# Substitutions in a minibinder against an ACT domain-containing protein

The surface this binder covers consists of a helix, a neighbouring strand and their flanking loops, with hydrophobic side chains lying among polar and charged ones. It belongs to an ACT domain-containing protein from a Clostridiaceae bacterium.

Target sequence: MTNKNREKFYLIEKNACPEVFRKVIKVKDGIRKKYYPSINQAVKEVGISRSAYYKYHKSVYTYQGSDLDSIDIFNIISEIDLVSPLDVLLIFDENSAKIISIQQSPVTRGMSTIQIICRNLFKSRADKIIQSLQKINGIIQVNHNAIRG

Starting minibinder, 68 residues: MKELINSLLIRNKSSLSVIKDGDKFEFTFIVENDDSETEFSNDYGADYSMLIGDIKEFLKEVEEILKQ

In silico complex, binder last:
Amino acid sequence: MTNKNREKFYLIEKNACPEVFRKVIKVKDGIRKKYYPSINQAVKEVGISRSAYYKYHKSVYTYQGSDLDSIDIFNIISEIDLVSPLDVLLIFDENSAKIISIQQSPVTRGMSTIQIICRNLFKSRADKIIQSLQKINGIIQVNHNAIRG
Amino acid sequence: MKELINSLLIRNKSSLSVIKDGDKFEFTFIVENDDSETEFSNDYGADYSMLIGDIKEFLKEVEEILKQ
Repeated sequence: MTNKNREKFYLIEKNACPEVFRKVIKVKDGIRKKYYPSINQAVKEVGISRSAYYKYHKSVYTYQGSDLDSIDIFNIISEIDLVSPLDVLLIFDENSAKIISIQQSPVTRGMSTIQIICRNLFKSRADKIIQSLQKINGIIQVNHNAIRG
Repeated sequence: MKELINSLLIRNKSSLSVIKDGDKFEFTFIVENDDSETEFSNDYGADYSMLIGDIKEFLKEVEEILKQ
């Protein structure tokens, strides 16, 4: 069963991102770098409407990691009677994962979701983590998303 | 001890958050009651070799407080 926790943001590869969102980023960057004296001039030069800019400007951001940074997001659904969050964390530790966030949701109907976000995890290590988790009795689902910088 | 810490994490309407902020891990544990929340927090140095042990120590401290 897939965890239905609400997602607050998606991460989208630049080349797959709709042009309007890329232009919003271009306006924000140009204003920050003082290429334009006003938002009105910025949106005109970049080629989006002012209304489109304001519609999305609080919802669209760049990921500001280094050129070599990557993040891996694991959402792990577990049966609480069979596996502990510490058992899950040991798998990540054994694979030397650089964890930047651990979020365990409250238990609902005997299940919980553990979200773990790692920085700079090689694909081979991510694959090993997934394989190890899937062997644990009580792990229902392992969802993995990787953003490579 | 291990089973008690896991029971704390698992049984209550609770959540655990660990976030790396620069050179620290910030730990937060929230217990939800019917009409309130109780929050426990602490900071530990961002040493990955100590992370699992620090989580266990933090949760042990939370457990001791909740037993009172």

All structures and binding effects here are computed rather than measured. Each round alters the template, meaning the best design so far, and is compared with it. Substitutions are always in the binder.

## Round 1: L16->F

Problem: L16, in strand 1, pairs its backbone with that of target Q104. Should we expect L16->F to boost binding?

Solution: No, expect no change, and the template stays. F16 keeps the hydrogen bond, which involves no side-chain atoms, and binder S17 now rests against target Q103.

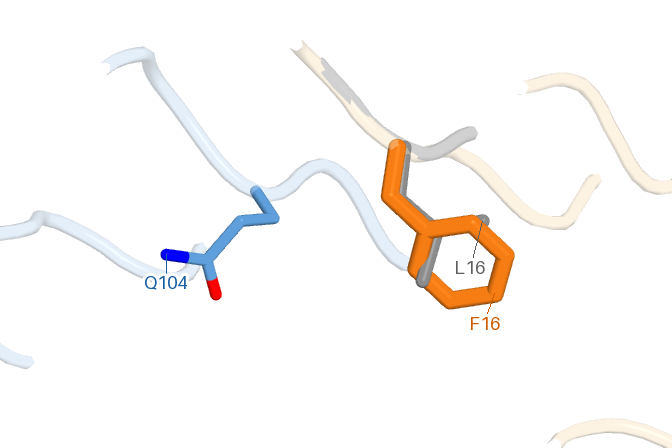
L16->F near target Q104, with the old binder laid onto the new pose (old side chain gray, new orange, target residues blue). In every panel, a dashed line is a polar contact in that particular model; some don't hold up in repeat predictions, and the text doesn't count them.

## Round 2: F25->L

Problem: F25, in strand 2, only grazes target I99. Is predicted binding gained or reduced with F25->L?

Solution: Greatly reduced, and F25 stays. The variant cannot be placed reliably. With so little target contact, the ring may instead support the binder's own fold.

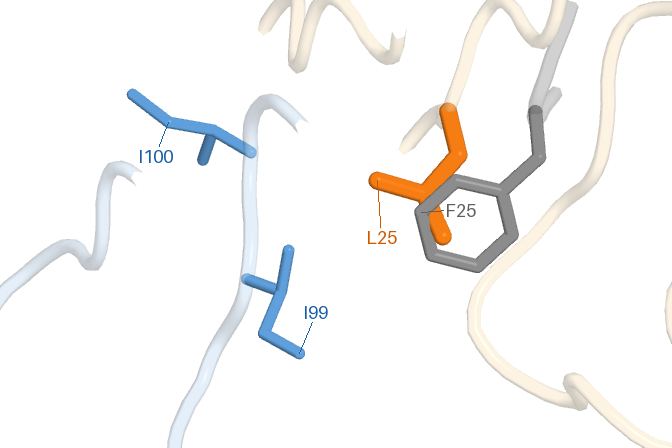
F25->L laid onto the earlier pose, near target I99 and I100.

## Round 3: I10->V

Problem: I10, in helix 1, leans on target I80. Is I10->V likely to hurt the interaction?

Solution: No, it probably stays the same, and I10 is retained. The shorter valine leaves target I80 and just brushes V107, suggesting that the original contact contributes little.

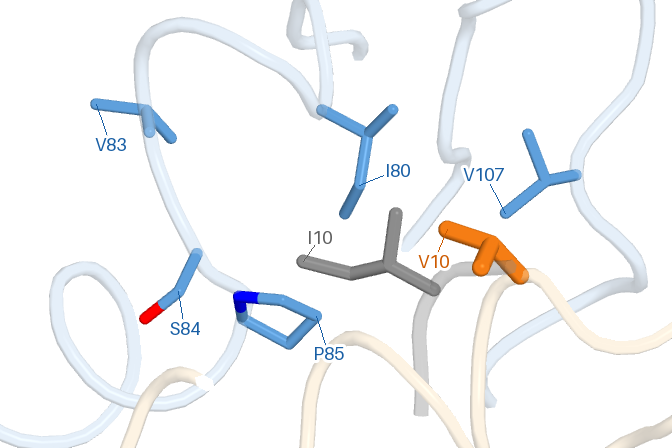
I10->V near target I80, P85 and V107.

## Round 4: L9->Q

Problem: L9, in helix 1, sits against target P85. Does L9->Q make a weaker binder?

Solution: Yes, far weaker in the prediction, so L9 stays. No dependable pose emerges, perhaps because a polar amide is costly to bury beside proline.

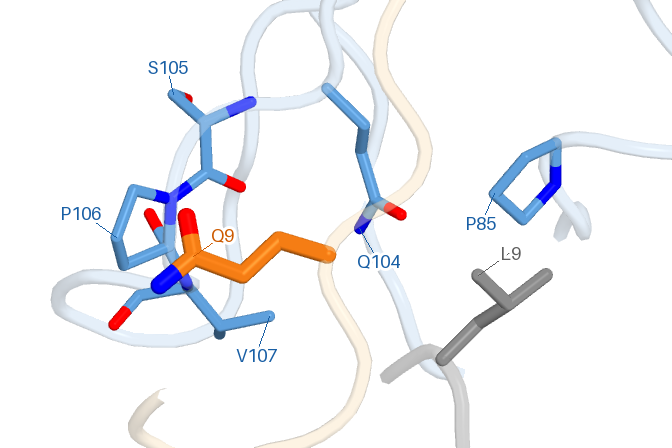
L9->Q laid onto the earlier pose, near target P85 and Q104.

## Round 5: I19->R

Problem: I19, in strand 1, lightly contacts target I100, S101 and Q103. Should we expect I19->R to boost binding?

Solution: No, expect a decline, and I19 stays. Arginine skims only target I100, although binder L9 gains contact with target L86. Losing a branched side chain that favors strands may be the cost.

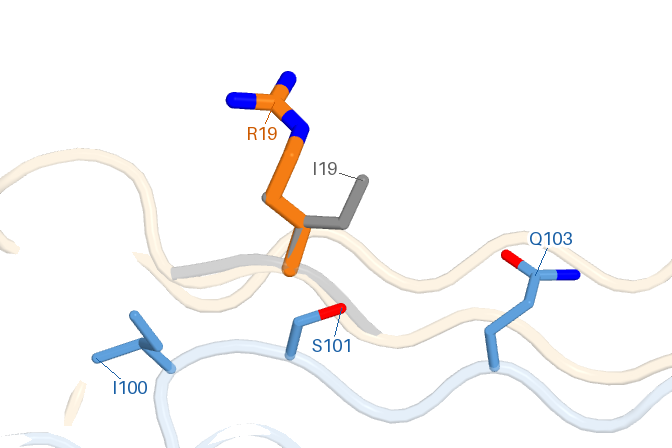
I19->R beside target I100, S101 and Q103.

## Round 6: V18->T

Problem: V18, in strand 1, meets target I102 through both packing and backbone hydrogen bonding. Is predicted binding gained or reduced with V18->T?

Solution: Sharply reduced, so V18 stays. The complex has no trustworthy pose. Threonine is nearly valine's shape, which points to its hydroxyl being unwelcome in a hydrophobic site.

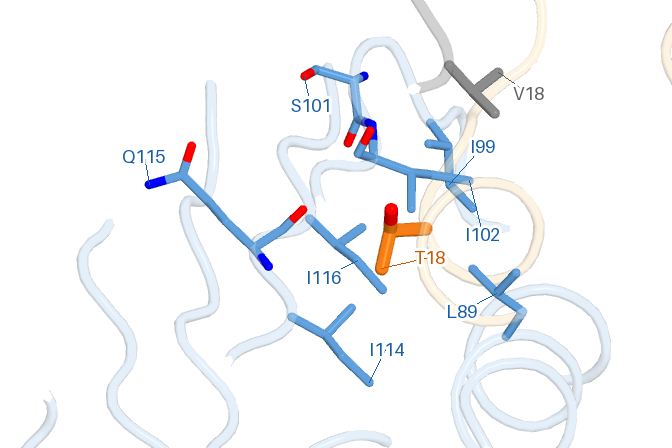
V18->T laid onto the earlier pose, near target L89, I99 and I102.

## Round 7: I52->R

Problem: I52, in helix 2, lies against target L89 and L90. Is I52->R likely to hurt the interaction?

Solution: No, it should actually help, and R52 enters the template. It covers target L86, L89 and L90 and forms a salt bridge with D93. Its long stem apparently suits the leucines while its charged tip reaches the acid. Binder I5 and I55 also gain contact with target P85 and L86, respectively.

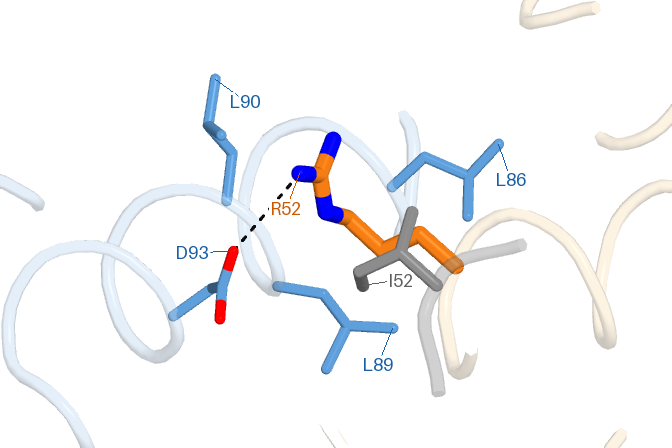
I52->R beside target L86, L89, L90 and D93.

## Round 8: K13->R

Problem: K13, in a loop, just reaches target P106. Does K13->R make a weaker binder?

Solution: Not weaker, just equivalent as modelled, and K13 stays. Arginine sits more fully on target P106, but binder N6 loses contact with target S84, possibly an even trade.

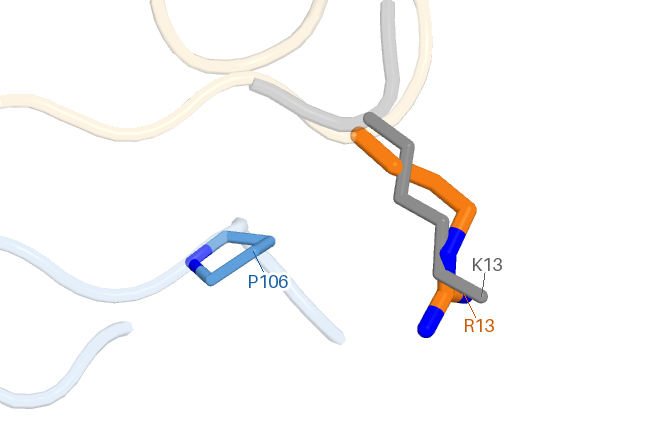
K13->R near target P106, with the old binder laid onto the new pose.

## Round 9: L9->F, I10->L, F27->M, R52->I

Problem: In helix 1, L9 touches target P85 and Q104, and I10 touches target I80. F27, in strand 2, has no lasting target contact, while R52 spans the target's helix leucines and D93. Should we expect L9->F, I10->L, F27->M and R52->I together to boost binding?

Solution: No, expect no change, and none is kept. F9 meets target I80 and Q104, L10 meets target I80 and V107, and M27 stays off the interface. I52 touches target L89, L90 and D93 but gives up L86 and the salt bridge. Gains and losses may cancel.

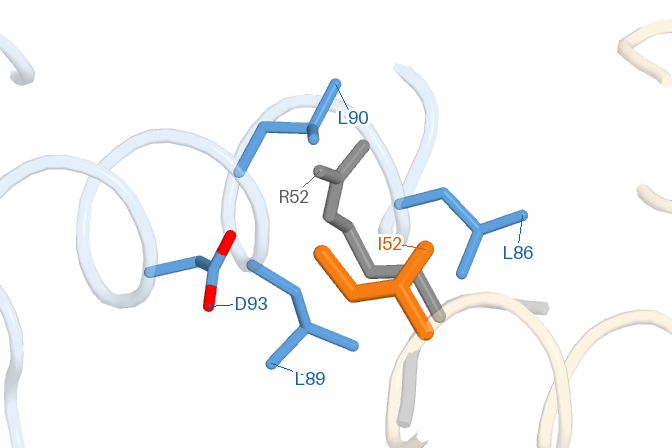
R52->I beside target L86, L89, L90 and D93.

## Round 10: L9->F

Problem: The template's L9 still contacts target P85 and Q104. Is predicted binding gained or reduced with L9->F alone?

Solution: Gained, and F9 is carried forward. The ring rests on target Q104 and binder I5 reaches target I80, while binder N6 loses its hold on target I80 and S84. Given the glutamine result, a large nonpolar face seems to suit this position. The other substitutions in round 9 probably masked the benefit.

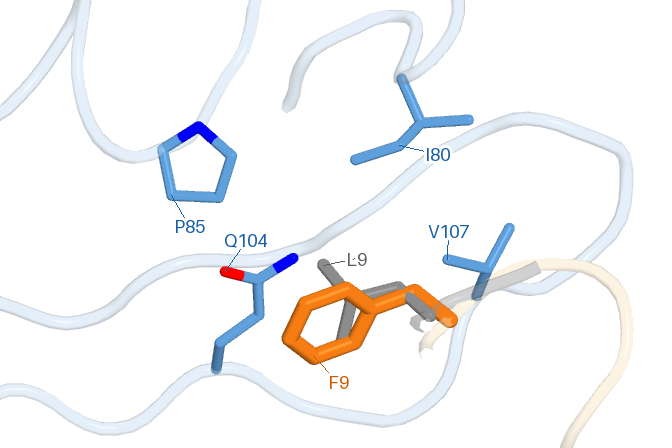
L9->F among target I80, P85, Q104 and V107.

## Round 11: L59->F

Problem: L59, in helix 2, makes no consistent target contact. Is L59->F likely to hurt the interaction?

Solution: No, it should help, and F59 joins the template. It too stays off the target, but binder K2 now hydrogen-bonds to the backbone of target L82 and contacts V83 and S84. Binder I5 leaves target I80, and binder S17 loses its bond to target Q103. The larger side chain may reposition helix 1 indirectly.

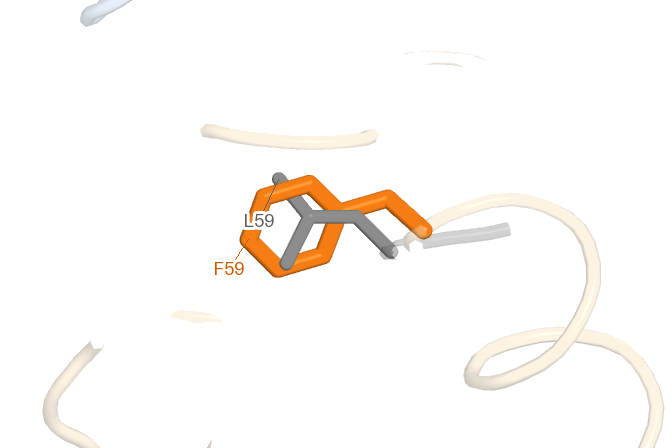
L59->F, with no target residue close enough to draw.

## Round 12: V31->I, Y48->Q, G53->D, E57->D

Problem: Y48, in helix 2, lies along target K98 and I99 and bonds to the latter's backbone. Binder V31 (strand 2), G53 and E57 (helix 2) lack steady target contacts. Do V31->I, Y48->Q, G53->D and E57->D make a weaker binder?

Solution: Not weaker but stronger, by prediction, and all four are kept. Q48 hydrogen-bonds to target D93 and the backbones of A97 and I99, still touching I99, and binder L51 gains contact with target L89. The other three remain off the interface, but no single substitution can be credited.

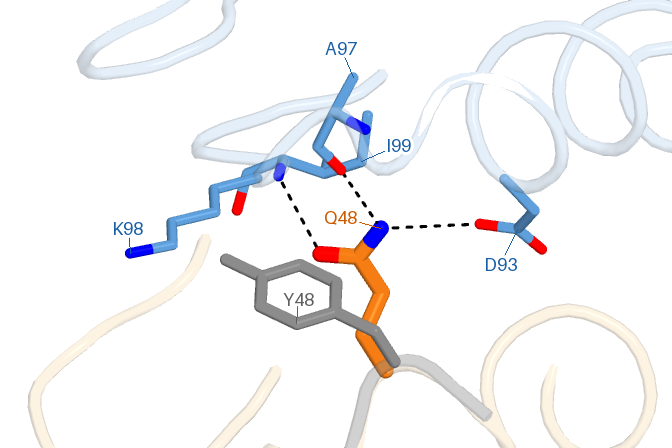
Y48->Q beside target D93, A97, K98 and I99.

## Round 13: Q48->D

Problem: Q48 bonds to target D93, A97 and I99. Should we expect Q48->D to boost binding?

Solution: No, expect no change, and Q48 stays. Aspartate touches target K98 and keeps only the bond to the I99 backbone. Binder F25 and L51 settle against target I99, perhaps compensating.

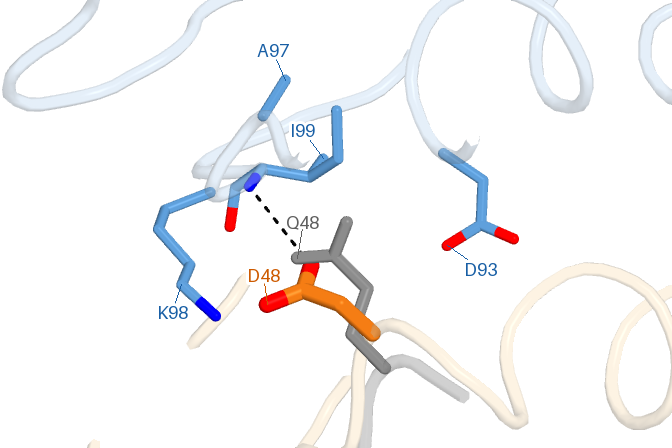
Q48->D beside target D93, A97, K98 and I99.

## Round 14: L16->Y

Problem: L16 pairs with the backbone of target Q104. Is predicted binding gained or reduced with L16->Y?

Solution: Greatly reduced, so L16 stays. Tyrosine keeps the bond and adds packing against target Q104, so the contacts do not explain the drop. Phenylalanine's neutral result casts suspicion on the hydroxyl, though that comes from an earlier template.

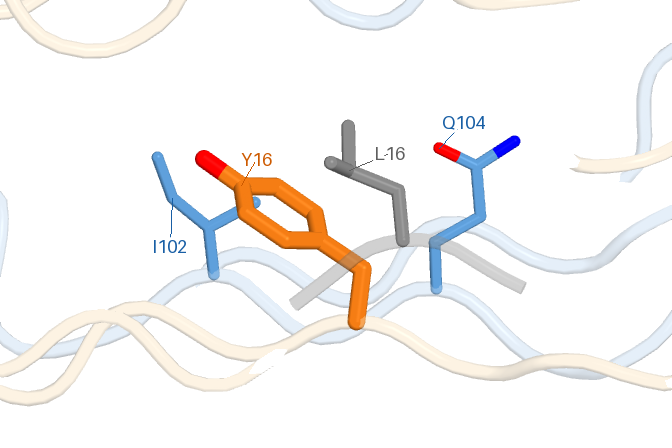
L16->Y near target I102 and Q104.

## Round 15: K2->D, K20->N, Q48->M, L51->F

Problem: K2, in helix 1, grips target L82 to S84 and forms a salt bridge with D87. K20, in strand 1, pairs with target I100. In helix 2, Q48 bonds to target D93, A97 and I99, and L51 touches target L89. Are K2->D, K20->N, Q48->M and L51->F likely to hurt the interaction?

Solution: Yes, they likely hurt it badly, and none is kept. D2 merely grazes target L86, and binder I5 and N6 lose target P85 and I80, respectively. N20 keeps its pairing and adds a bond to the target's I99 backbone. M48 touches target I99 without hydrogen bonds, and F51 shifts to target D93 and I99. Repulsion between binder D2 and target D87 is plausible, but the cause is not isolated.

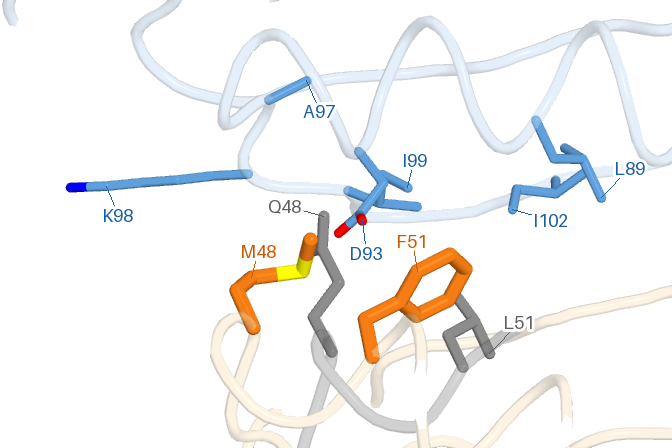
Q48->M and L51->F near target L89, D93 and I99.

## Round 16: Q48->N

Problem: Q48 still links target D93 with the A97 and I99 backbones. Does Q48->N make a weaker binder?

Solution: Not weaker, just equivalent as computed, and Q48 stays. The shorter amide contacts target K98 and I99 and retains the I99 backbone bond, while binder L51 moves from target L89 to I99 and I102. As with aspartate, the bonds to target D93 and A97 appear dispensable.

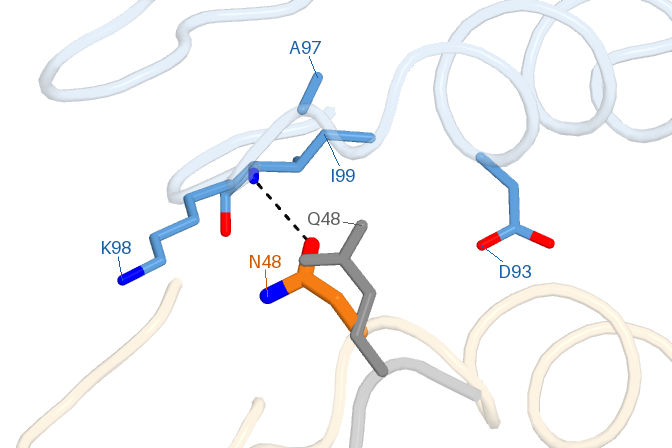
Q48->N beside target D93, A97, K98 and I99.

## Round 17: I10->V, V18->Q, Q48->K, R52->A

Problem: I10 touches target I80, V18 pairs with target I102, Q48 bonds to target D93, A97 and I99, and R52 spans the target's helix leucines and D93. Should we expect I10->V, V18->Q, Q48->K and R52->A to boost binding?

Solution: No, expect a steep decline, and the template stands. The pose is too uncertain to assign contacts. Polarity at position 18 echoes round 6, and alanine cannot form arginine's salt bridge, but their shares cannot be separated.

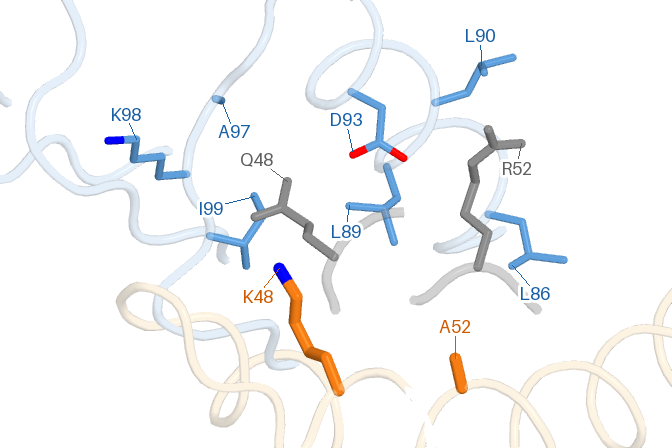
R52->A and Q48->K laid onto the earlier pose, near target L89, D93 and I99.

## The resulting design

The best design is the template from round 12, predicted to bind far better than the start. It carries L9->F, V31->I, Y48->Q, I52->R, G53->D, E57->D and L59->F.

Final sequence: MKELINSLFIRNKSSLSVIKDGDKFEFTFIIENDDSETEFSNDYGADQSMLRDDIKDFFKEVEEILKQ

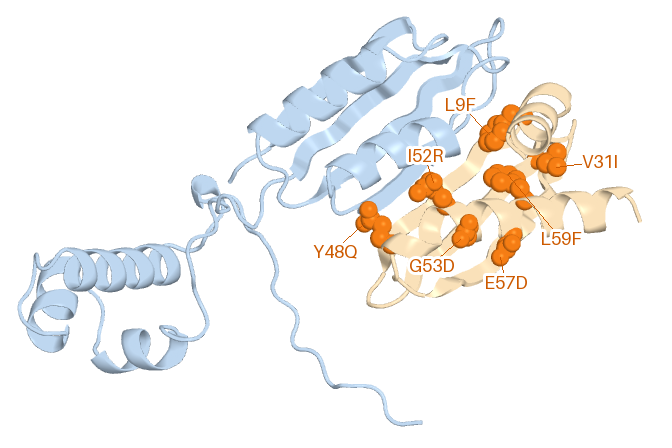
The final complex, with the target pale blue, the binder pale orange and side chains that differ from the start as orange spheres.

## What this target wants

The predictions favor a binder strand whose residues 16, 18 and 20 pair with the backbone of target Q104, I102 and I100, with branched, nonpolar side chains at binder positions 18 and 19. In helix 2, they favor arginine at 52, lying across the target's leucines to reach D93. Position 48 accepts Q, N or D, each bonding to the target's I99 backbone. Helix 1 does best with phenylalanine at 9 and places K2 beside target D87. Phenylalanines at 25 and 59 are also favored, despite little or no target contact.

The predictions argue against the polar replacements tried at 9 and 18, arginine at 19, tyrosine at 16 and leucine at 25. An acid at 2 and alanine at 52 also look risky, though each appears only alongside other substitutions.